Recognition of a BrnT family toxin by a nanobody

The surface this nanobody covers on its target, a BrnT family toxin from Pseudomonadota, combines a short helical stretch, several strands and their connecting loops. It presents aromatic and aliphatic side chains, charged groups and exposed backbone.

Target sequence: MIEFDPDKARLNRLKHGIDFTDVEPVFFDPRAFTTDRPWPTPRGTELRHITTGTDALGRVVTVVWTRRGTNLRLISARRPREDERKHYEEVG

Starting nanobody sequence: EVQLAESGGGLVEPGGSLRLSCAASGRAKIGVEAGWGRQAPGKQRELVATILAGGSTSYVDSVKGRFTISRDNAKNTVYLQMNSLKPEDTAVYYCNALLRDGSGSVYWSWGQGTQVTVSS

Predicted complex (target, then binder):
């Protein structure tokens, strides 16, 4: 299941104009690419993934997420940086 | 219901090679992350290799340089090429992937496993 904090989803929509409910296709985009970043938390280091792909509205977006058991947890979704967008567009 | 099917296991001599395959069944789709785990008798399942949709890979140290994970997104399939096999590689090998099944549900799933036995 894809899970997220509703308050963070609302703040993400206000800040970035991207609704968490639109990003699921990113995770099944065969052109998507992902980099990993360790992230400190109070419980220790968790591995966060940064995936760039196409969302339900046809936009290229970059999504930060982590694996939580059998769930995919969305952390943020933003417009890609120029280098992220160029990497995505070079896949072919 | 099992949505991931492994194949390619078997009995092989030390130093030999095997190629494992994992295919998503029906209308299920493998997402951005897939991998292989293994469980030896009396031990806990351990992750062996992972691959991301962009091709980035990760391996545990004990298999690095000997195993190669790959994927074919058009065939909805993940592979593990195992070379220079050792008796300690003997285990049931399980595919693990982020999956969208035919009903649209999204979750991490494990296959049923394929036995690999390395013995002279």
């Amino acid at each position: 299941m894809i899970e997220f904090d509703p308050d963070k989803a609302r703040l993400n929509r206000l800040k970035h104009g991207i609704d968490f409910t639109d990003v699921e296709p990113v995770f099944f985009d065969p052109r998507a690419f992902t980099t990993d970043r360790p992230w400190p938390t109070p419980r220790g280091t968790e591995l966060r993934h940064i995936t760039t792909g196409t969302d339900a509205l046809g936009r290229v977006v970059t999504v930060v997420w982590t694996r939580r058991g059998t769930n995919l947890r969305l952390i943020s979704a933003r417009r890609p940086r120029e280098d992220e967008r160029k990497h995505y567009e070079e896949v072919g | 219901e099992v949505q991931l099917a492994e194949s390619g296991g078997g009995l092989v001599e030390p130093g030999g090679s095997l190629r494992l395959s994992c295919a998503a069944s029906g209308r299920a789709k493998i997402g951005v992350e897939a991998g292989w785990g293994r469980q030896a008798p009396g031990k806990q399942r351990e992750l062996v290799a992972t691959i991301l949709a962009g091709g980035s890979t990760s391996y545990v140290d004990s298999v690095k340089g000997r195993f190669t994970i790959s994927r074919d997104n058009a065939k909805n399939t993940v592979y593990l090429q195992m070379n220079s096999l050792k008796p300690e590689d003997t285990a049931v090998y399980y595919c693990n992937a982020l999956l969208r099944d035919g009903s649209g549900s999204v979750y991490w799933s494990w296959g049923q496993g394929t036995q690999v036995t390395v013995s002279s």

Residues are numbered sequentially along each chain, without an antibody numbering scheme. All structures and binding outcomes here are computed predictions, not measurements.

At the start, the binder's V32 in CDR1 lies against target F27 and W65, and its L52 in CDR2 rests on target T34. CDR3 reaches the target's N-terminus, the helical residues E24 and F28, and the stretch from W65 to L72. Each step makes one or more replacements in the baseline, the best design so far, and is compared with it.

Step 1. V106P is worth a look, because it is predicted to impair binding. Valine at this CDR3 position packs against target I2, E24 and F28 and forms a backbone hydrogen bond with target M1. Proline keeps the packing but loses the bond, and the binder's W108 loses its contact with target W65 and its backbone bond to target T70. New contacts, including a salt bridge from binder E33 to target R67, apparently do not compensate. Valine stays.

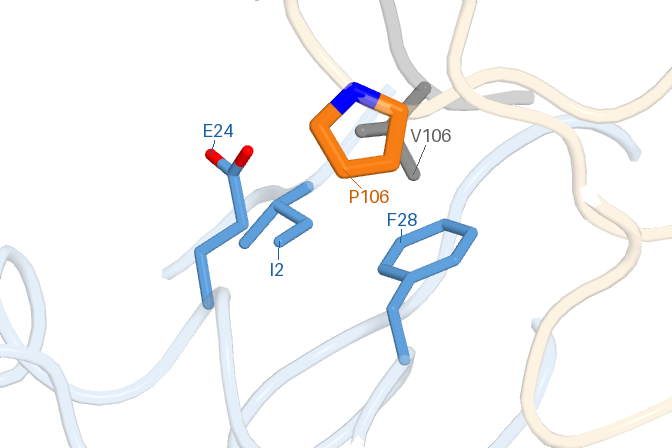
V106P beside target I2, E24 and F28, with the old side chain gray, the new one orange and target residues blue. Throughout, dashed lines are the polar contacts of just the one model drawn; the text goes by what most predictions agree on, which may be fewer bonds.

Step 2. In the calculations, V32I + W108F is predicted to strengthen binding greatly. In CDR1, isoleucine keeps valine's packing on target F27 and W65 and its backbone bond with F27. In CDR3, phenylalanine keeps tryptophan's contacts with target W65, R67, T70 and N71, including the backbone bond to T70, and adds L72. Binder E33 also pairs with target R67. The smaller ring may seat better, but neither replacement can be credited alone. Both enter the baseline.

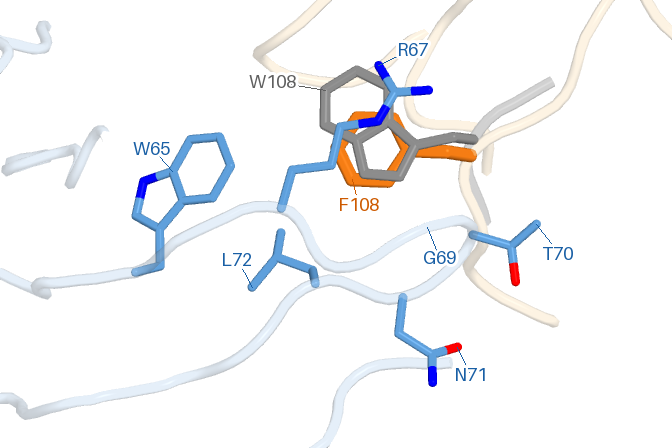
W108F among target W65, R67, T70, N71 and L72.

Step 3. For binding to the target, V106T + F108D is predicted to be very harmful. The model finds no reliable bound arrangement, so there are no new contacts to read. Both replacements put polar groups where nonpolar CDR3 side chains lie against the target, a likely cost that this pair cannot apportion. Neither is kept.

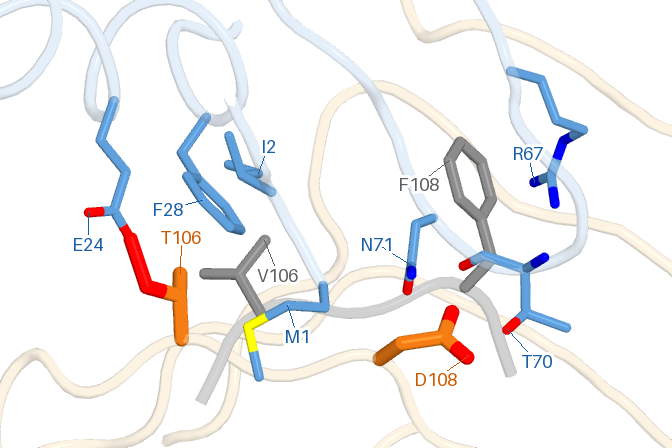
V106T + F108D with target M1, I2, E24, F28, R67, T70 and N71.

Step 4. If I30L is tested, it is expected to come out about level with the baseline. Either side chain at this CDR1 position only grazes target F28, so moving a methyl branch probably changes little that the target encounters. Isoleucine remains.

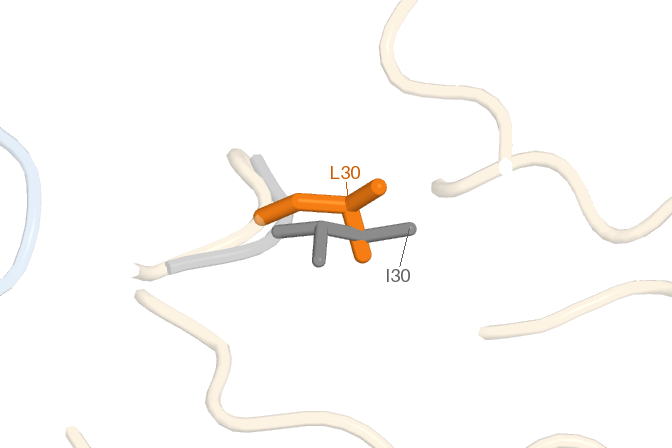
I30L, with no target residue close enough to be drawn.

Step 5. With F108Q, predicted affinity falls sharply. Glutamine only brushes target M1, R67, T70 and L72, giving up the ring's packing and the backbone bond to T70. The bond between binder V106 and target M1 goes too, although binder E33 and L52 pick up contacts elsewhere. A flexible amide seems a poor substitute for a broad nonpolar face, and phenylalanine stays.

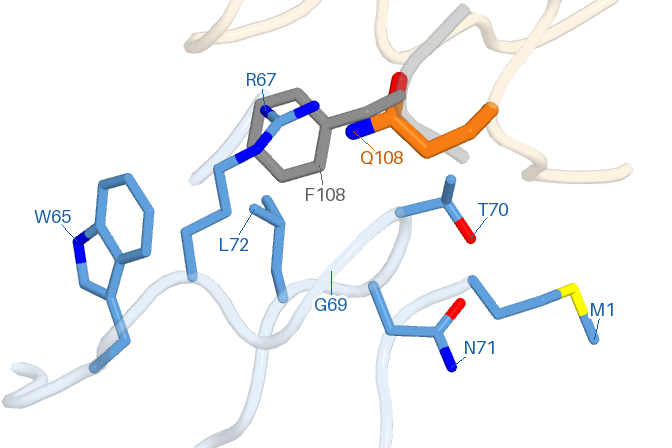
F108Q with target M1, W65, R67, T70, N71 and L72.

Step 6. What F108D does on its own is greatly reduce predicted binding. No dependable pose emerges, so aspartate alone suffices for the kind of loss seen in step 3, and the effect of V106T remains unknown. A short, charged side chain is costly to withdraw from water and probably cannot fill the ring's space. The baseline is unchanged.

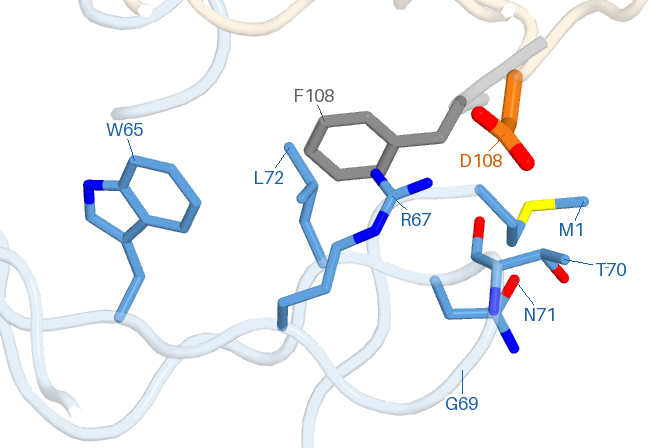
F108D with target M1, W65, R67, T70, N71 and L72.

Step 7. A53T merits attention, because it is predicted to improve binding. Alanine at this CDR2 position makes only glancing contact with target D29 and A32, whereas threonine packs against P30 in the same loop. The slightly larger, branched side chain plausibly closes a gap against the proline ring. T53 joins the baseline.

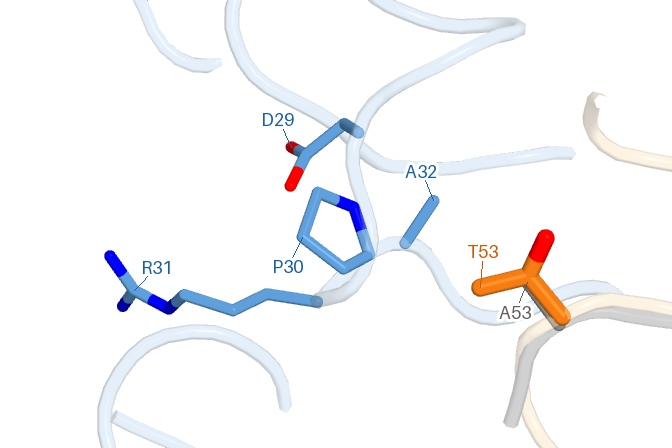
A53T beside target D29, P30, R31 and A32.

Step 8. In the calculations, G31R + L98F is predicted to weaken binding severely. In the baseline, G31 in CDR1 sits at the edge of target F27 and F28, while L98 in CDR3 packs on target F28 and L72. The variant has no convincing bound structure. Both replacements add bulk near F28, so crowding is plausible, but either could be responsible. Both are dropped.

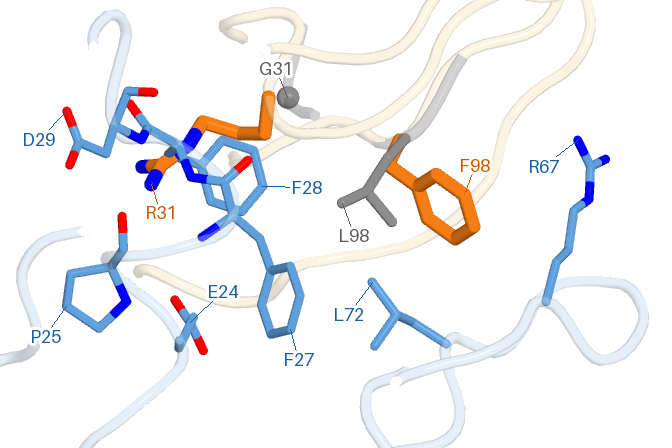
G31R + L98F laid onto the earlier design's pose, near target F27, F28 and L72.

Step 9. V106P, now made in the current baseline, is predicted to be harmful to binding. This time proline retains both the packing on target I2, E24 and F28 and a backbone bond with M1. The contacts therefore do not explain the loss, and the broken bond of step 1 cannot be the whole story. Proline's restriction of the CDR3 backbone is one possible cause. Valine is retained.

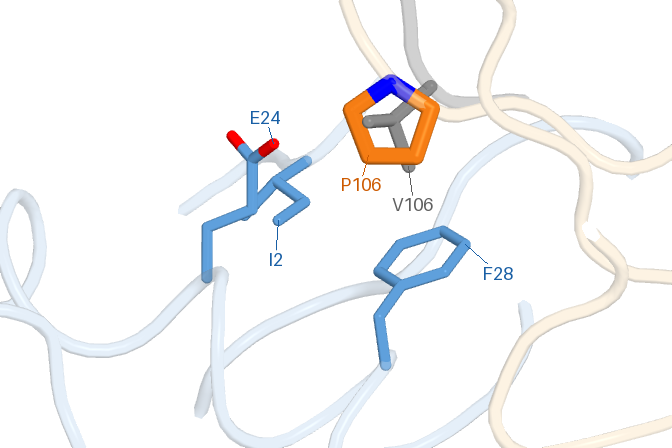
V106P beside target I2, E24 and F28.

Step 10. If L98N is tested, it is expected to finish far behind the baseline. Leucine spans the nonpolar side chains of target F28 and L72, while asparagine makes only faint contact with these and with F27. The shorter, polar amide probably leaves this hydrophobic patch poorly covered. Leucine stays.

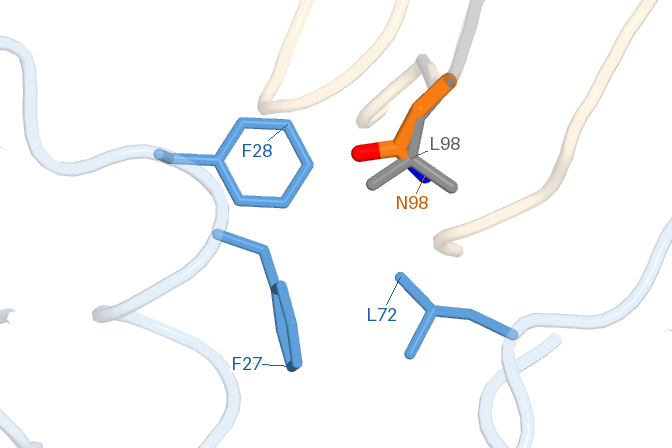
L98N near target F27, F28 and L72.

Step 11. With S103R, predicted affinity stays about where it is. Neither serine nor arginine at this CDR3 position makes lasting contact with the target, so the added charge appears to find no partner. Serine remains.

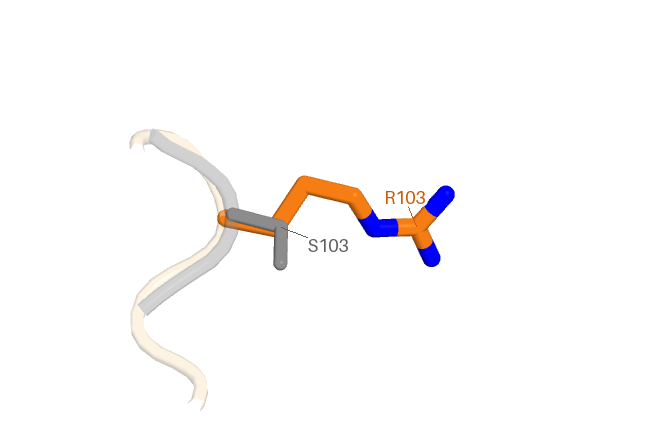
S103R, with no target residue near enough to be drawn.

Step 12. What Y107Q does is leave predicted binding essentially as it was. Both side chains merely skim target M1 and T70. Although it lies between two closely engaged CDR3 residues, this ring seems dispensable, probably because neighbors in an extended chain point in opposite directions. The baseline keeps tyrosine.

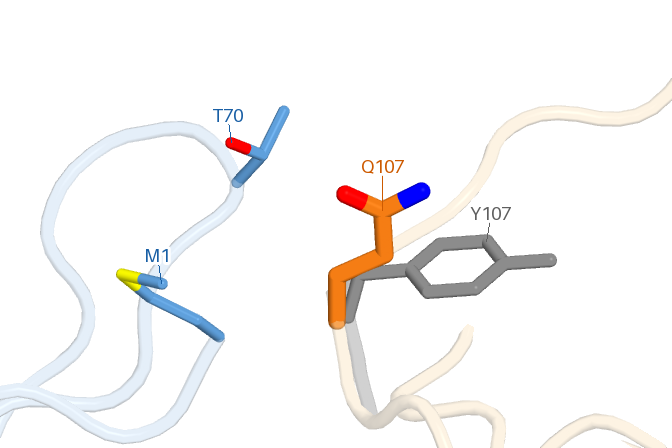
Y107Q near target M1 and T70.

Step 13. L52F deserves a look, because it is predicted to improve binding. Leucine in CDR2 packs only on target T34, while phenylalanine also reaches H49 and W65, whose rings suit an aromatic partner. Nearby, binder I32 gains contact with target T51, binder T53 hydrogen-bonds to the backbone of target A32, and binder F108 firms up its contact with W65. The larger side chain seems to help seat the surrounding loops. F52 is carried forward.

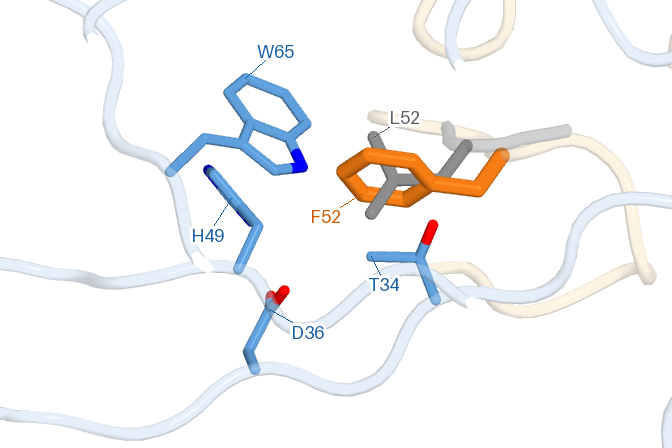
L52F with target T34, D36, H49 and W65.

Step 14. In the calculations, F108Y is predicted to leave binding about unchanged. Tyrosine keeps the packing on target R67, T70, N71 and L72 and the backbone bond with T70, though not the contact with W65. The site appears to tolerate a hydroxyl as long as the ring remains. Phenylalanine stays in the baseline.

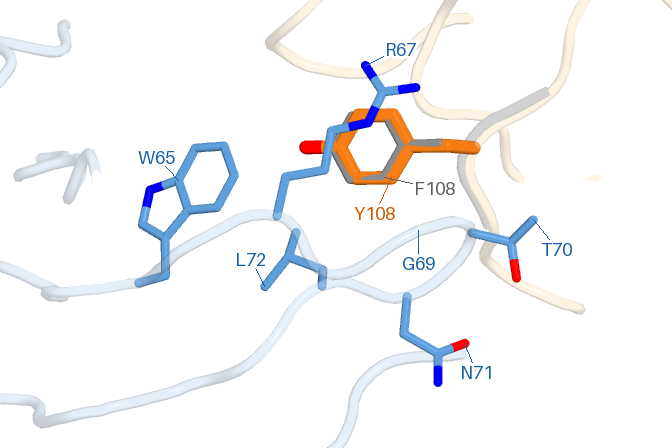
F108Y among target W65, R67, T70, N71 and L72.

Step 15. F108D, made in the baseline that carries T53 and F52, is predicted to be very harmful to binding. Here a pose is obtained, in which aspartate forms a salt bridge with target R67 and packs on T70. The ring's other contacts and the backbone bond to T70 vanish, binder V106 loses its bond with target M1, and binder I32 shifts from target W65 toward F28. One charge pair evidently cannot replace the aromatic packing, and aspartate is set aside.

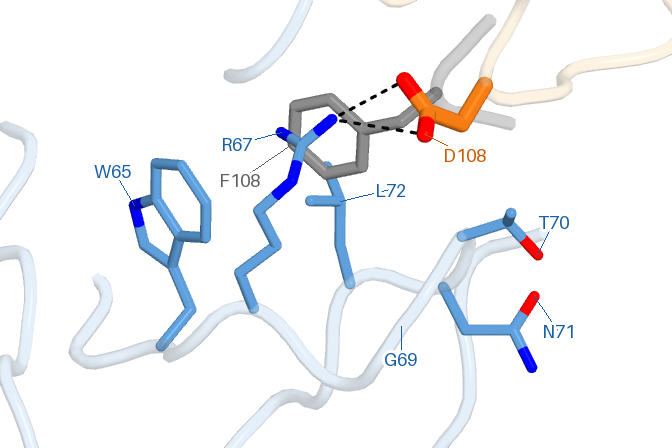
F108D among target W65, R67, T70, N71 and L72.

Step 16. If K29I is tested, it is expected to match the baseline closely. Lysine and isoleucine alike make only marginal contact with target F28 from this CDR1 position. A hydrophobic side chain presumably gains little without a surface to settle against. Lysine remains.

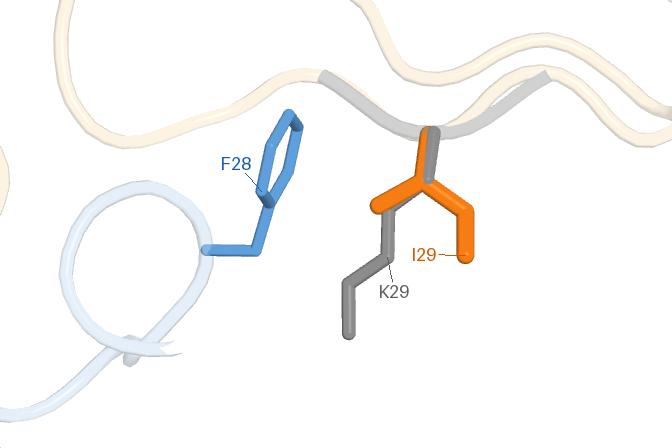
K29I near target F28.

Step 17. With F52V, predicted affinity decreases. Valine keeps target T34 but cannot reach H49 or W65, and binder F108 loses W65 as well. The CDR2 hydrogen bonds rearrange: binder T53 and G54 move from target A32 to T34, and binder S56 bonds to target D36. Together with step 13, this suggests that reaching the two target rings is what counts at position 52. Phenylalanine is kept.

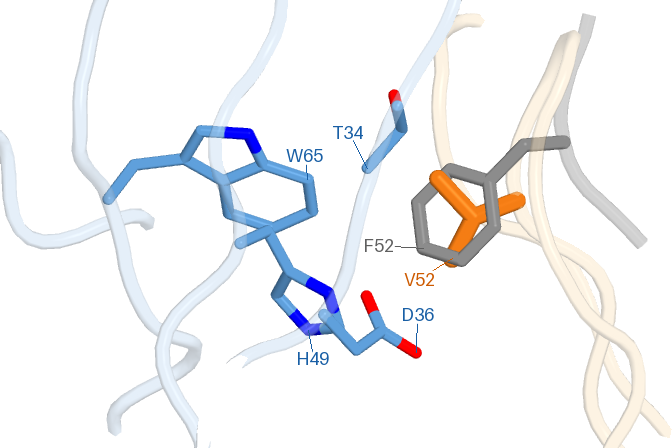
F52V with target T34, D36, H49 and W65.

Step 18. What N96Y does is leave predicted binding much as before. At the base of CDR3, asparagine hydrogen-bonds to target R67, whereas tyrosine packs against it. Arginine accommodates both polar and aromatic partners, and the two interactions may be of similar value here. Asparagine stays.

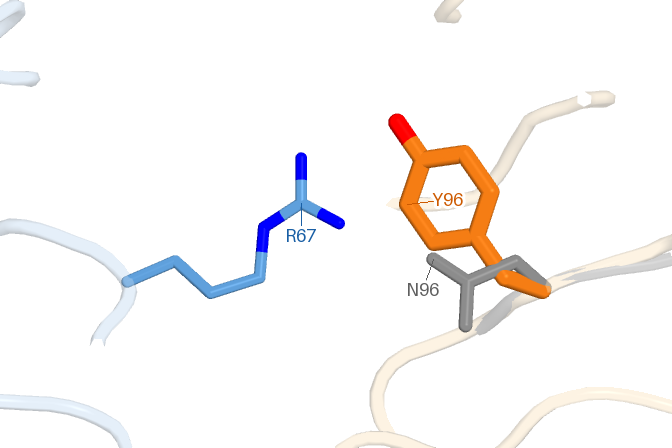
N96Y beside target R67.

The best design overall is the baseline from step 13, carrying V32I + L52F + A53T + W108F. Its interface is modelled with confidence, and it is predicted to bind far better than the starting nanobody.

Final nanobody sequence: EVQLAESGGGLVEPGGSLRLSCAASGRAKIGIEAGWGRQAPGKQRELVATIFTGGSTSYVDSVKGRFTISRDNAKNTVYLQMNSLKPEDTAVYYCNALLRDGSGSVYFSWGQGTQVTVSS

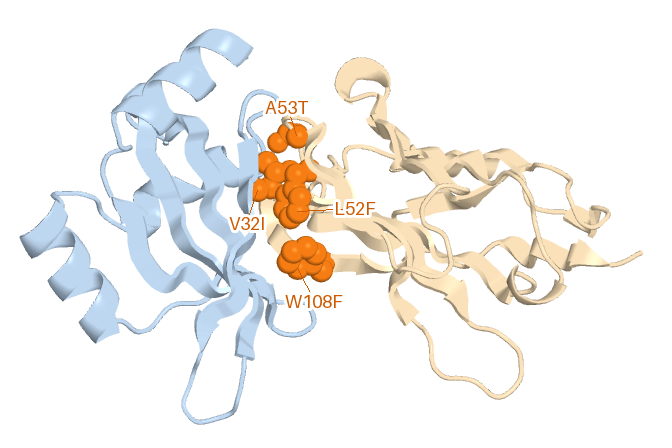
The whole final complex, with the target pale blue, the binder pale orange and the side chains that differ from the start as orange spheres.

For this target, the predictions favor well-fitted nonpolar side chains supported by backbone hydrogen bonds. In CDR3, they favor an aromatic ring at 108, with phenylalanine and tyrosine about equal, against target R67 and T70 through L72. Leucine at 98 covers target F28 and L72, and valine at 106 covers target I2, E24 and F28. In CDR2, they favor phenylalanine at 52 to reach target H49 and W65, and threonine at 53 against target P30. In CDR1, isoleucine at 32 meets target F27, T51 and W65, though its benefit is seen only together with W108F.

The final model also has backbone bonds from binder I32, G54, V106 and F108 to target F27, A32, M1 and T70, respectively. Binder R100 forms a salt bridge with target E24, whose importance is untested, and binder position 96 meets target R67 about equally well with asparagine or tyrosine.

The predictions argue against aspartate or glutamine at 108, asparagine at 98, proline at 106, valine at 52, and the combined enlargement of 31 and 98. The replacements tried at the peripheral positions 29, 30, 103 and 107 make little predicted difference. The modelled gains come where a side chain already lies close to the target and can fit it more fully.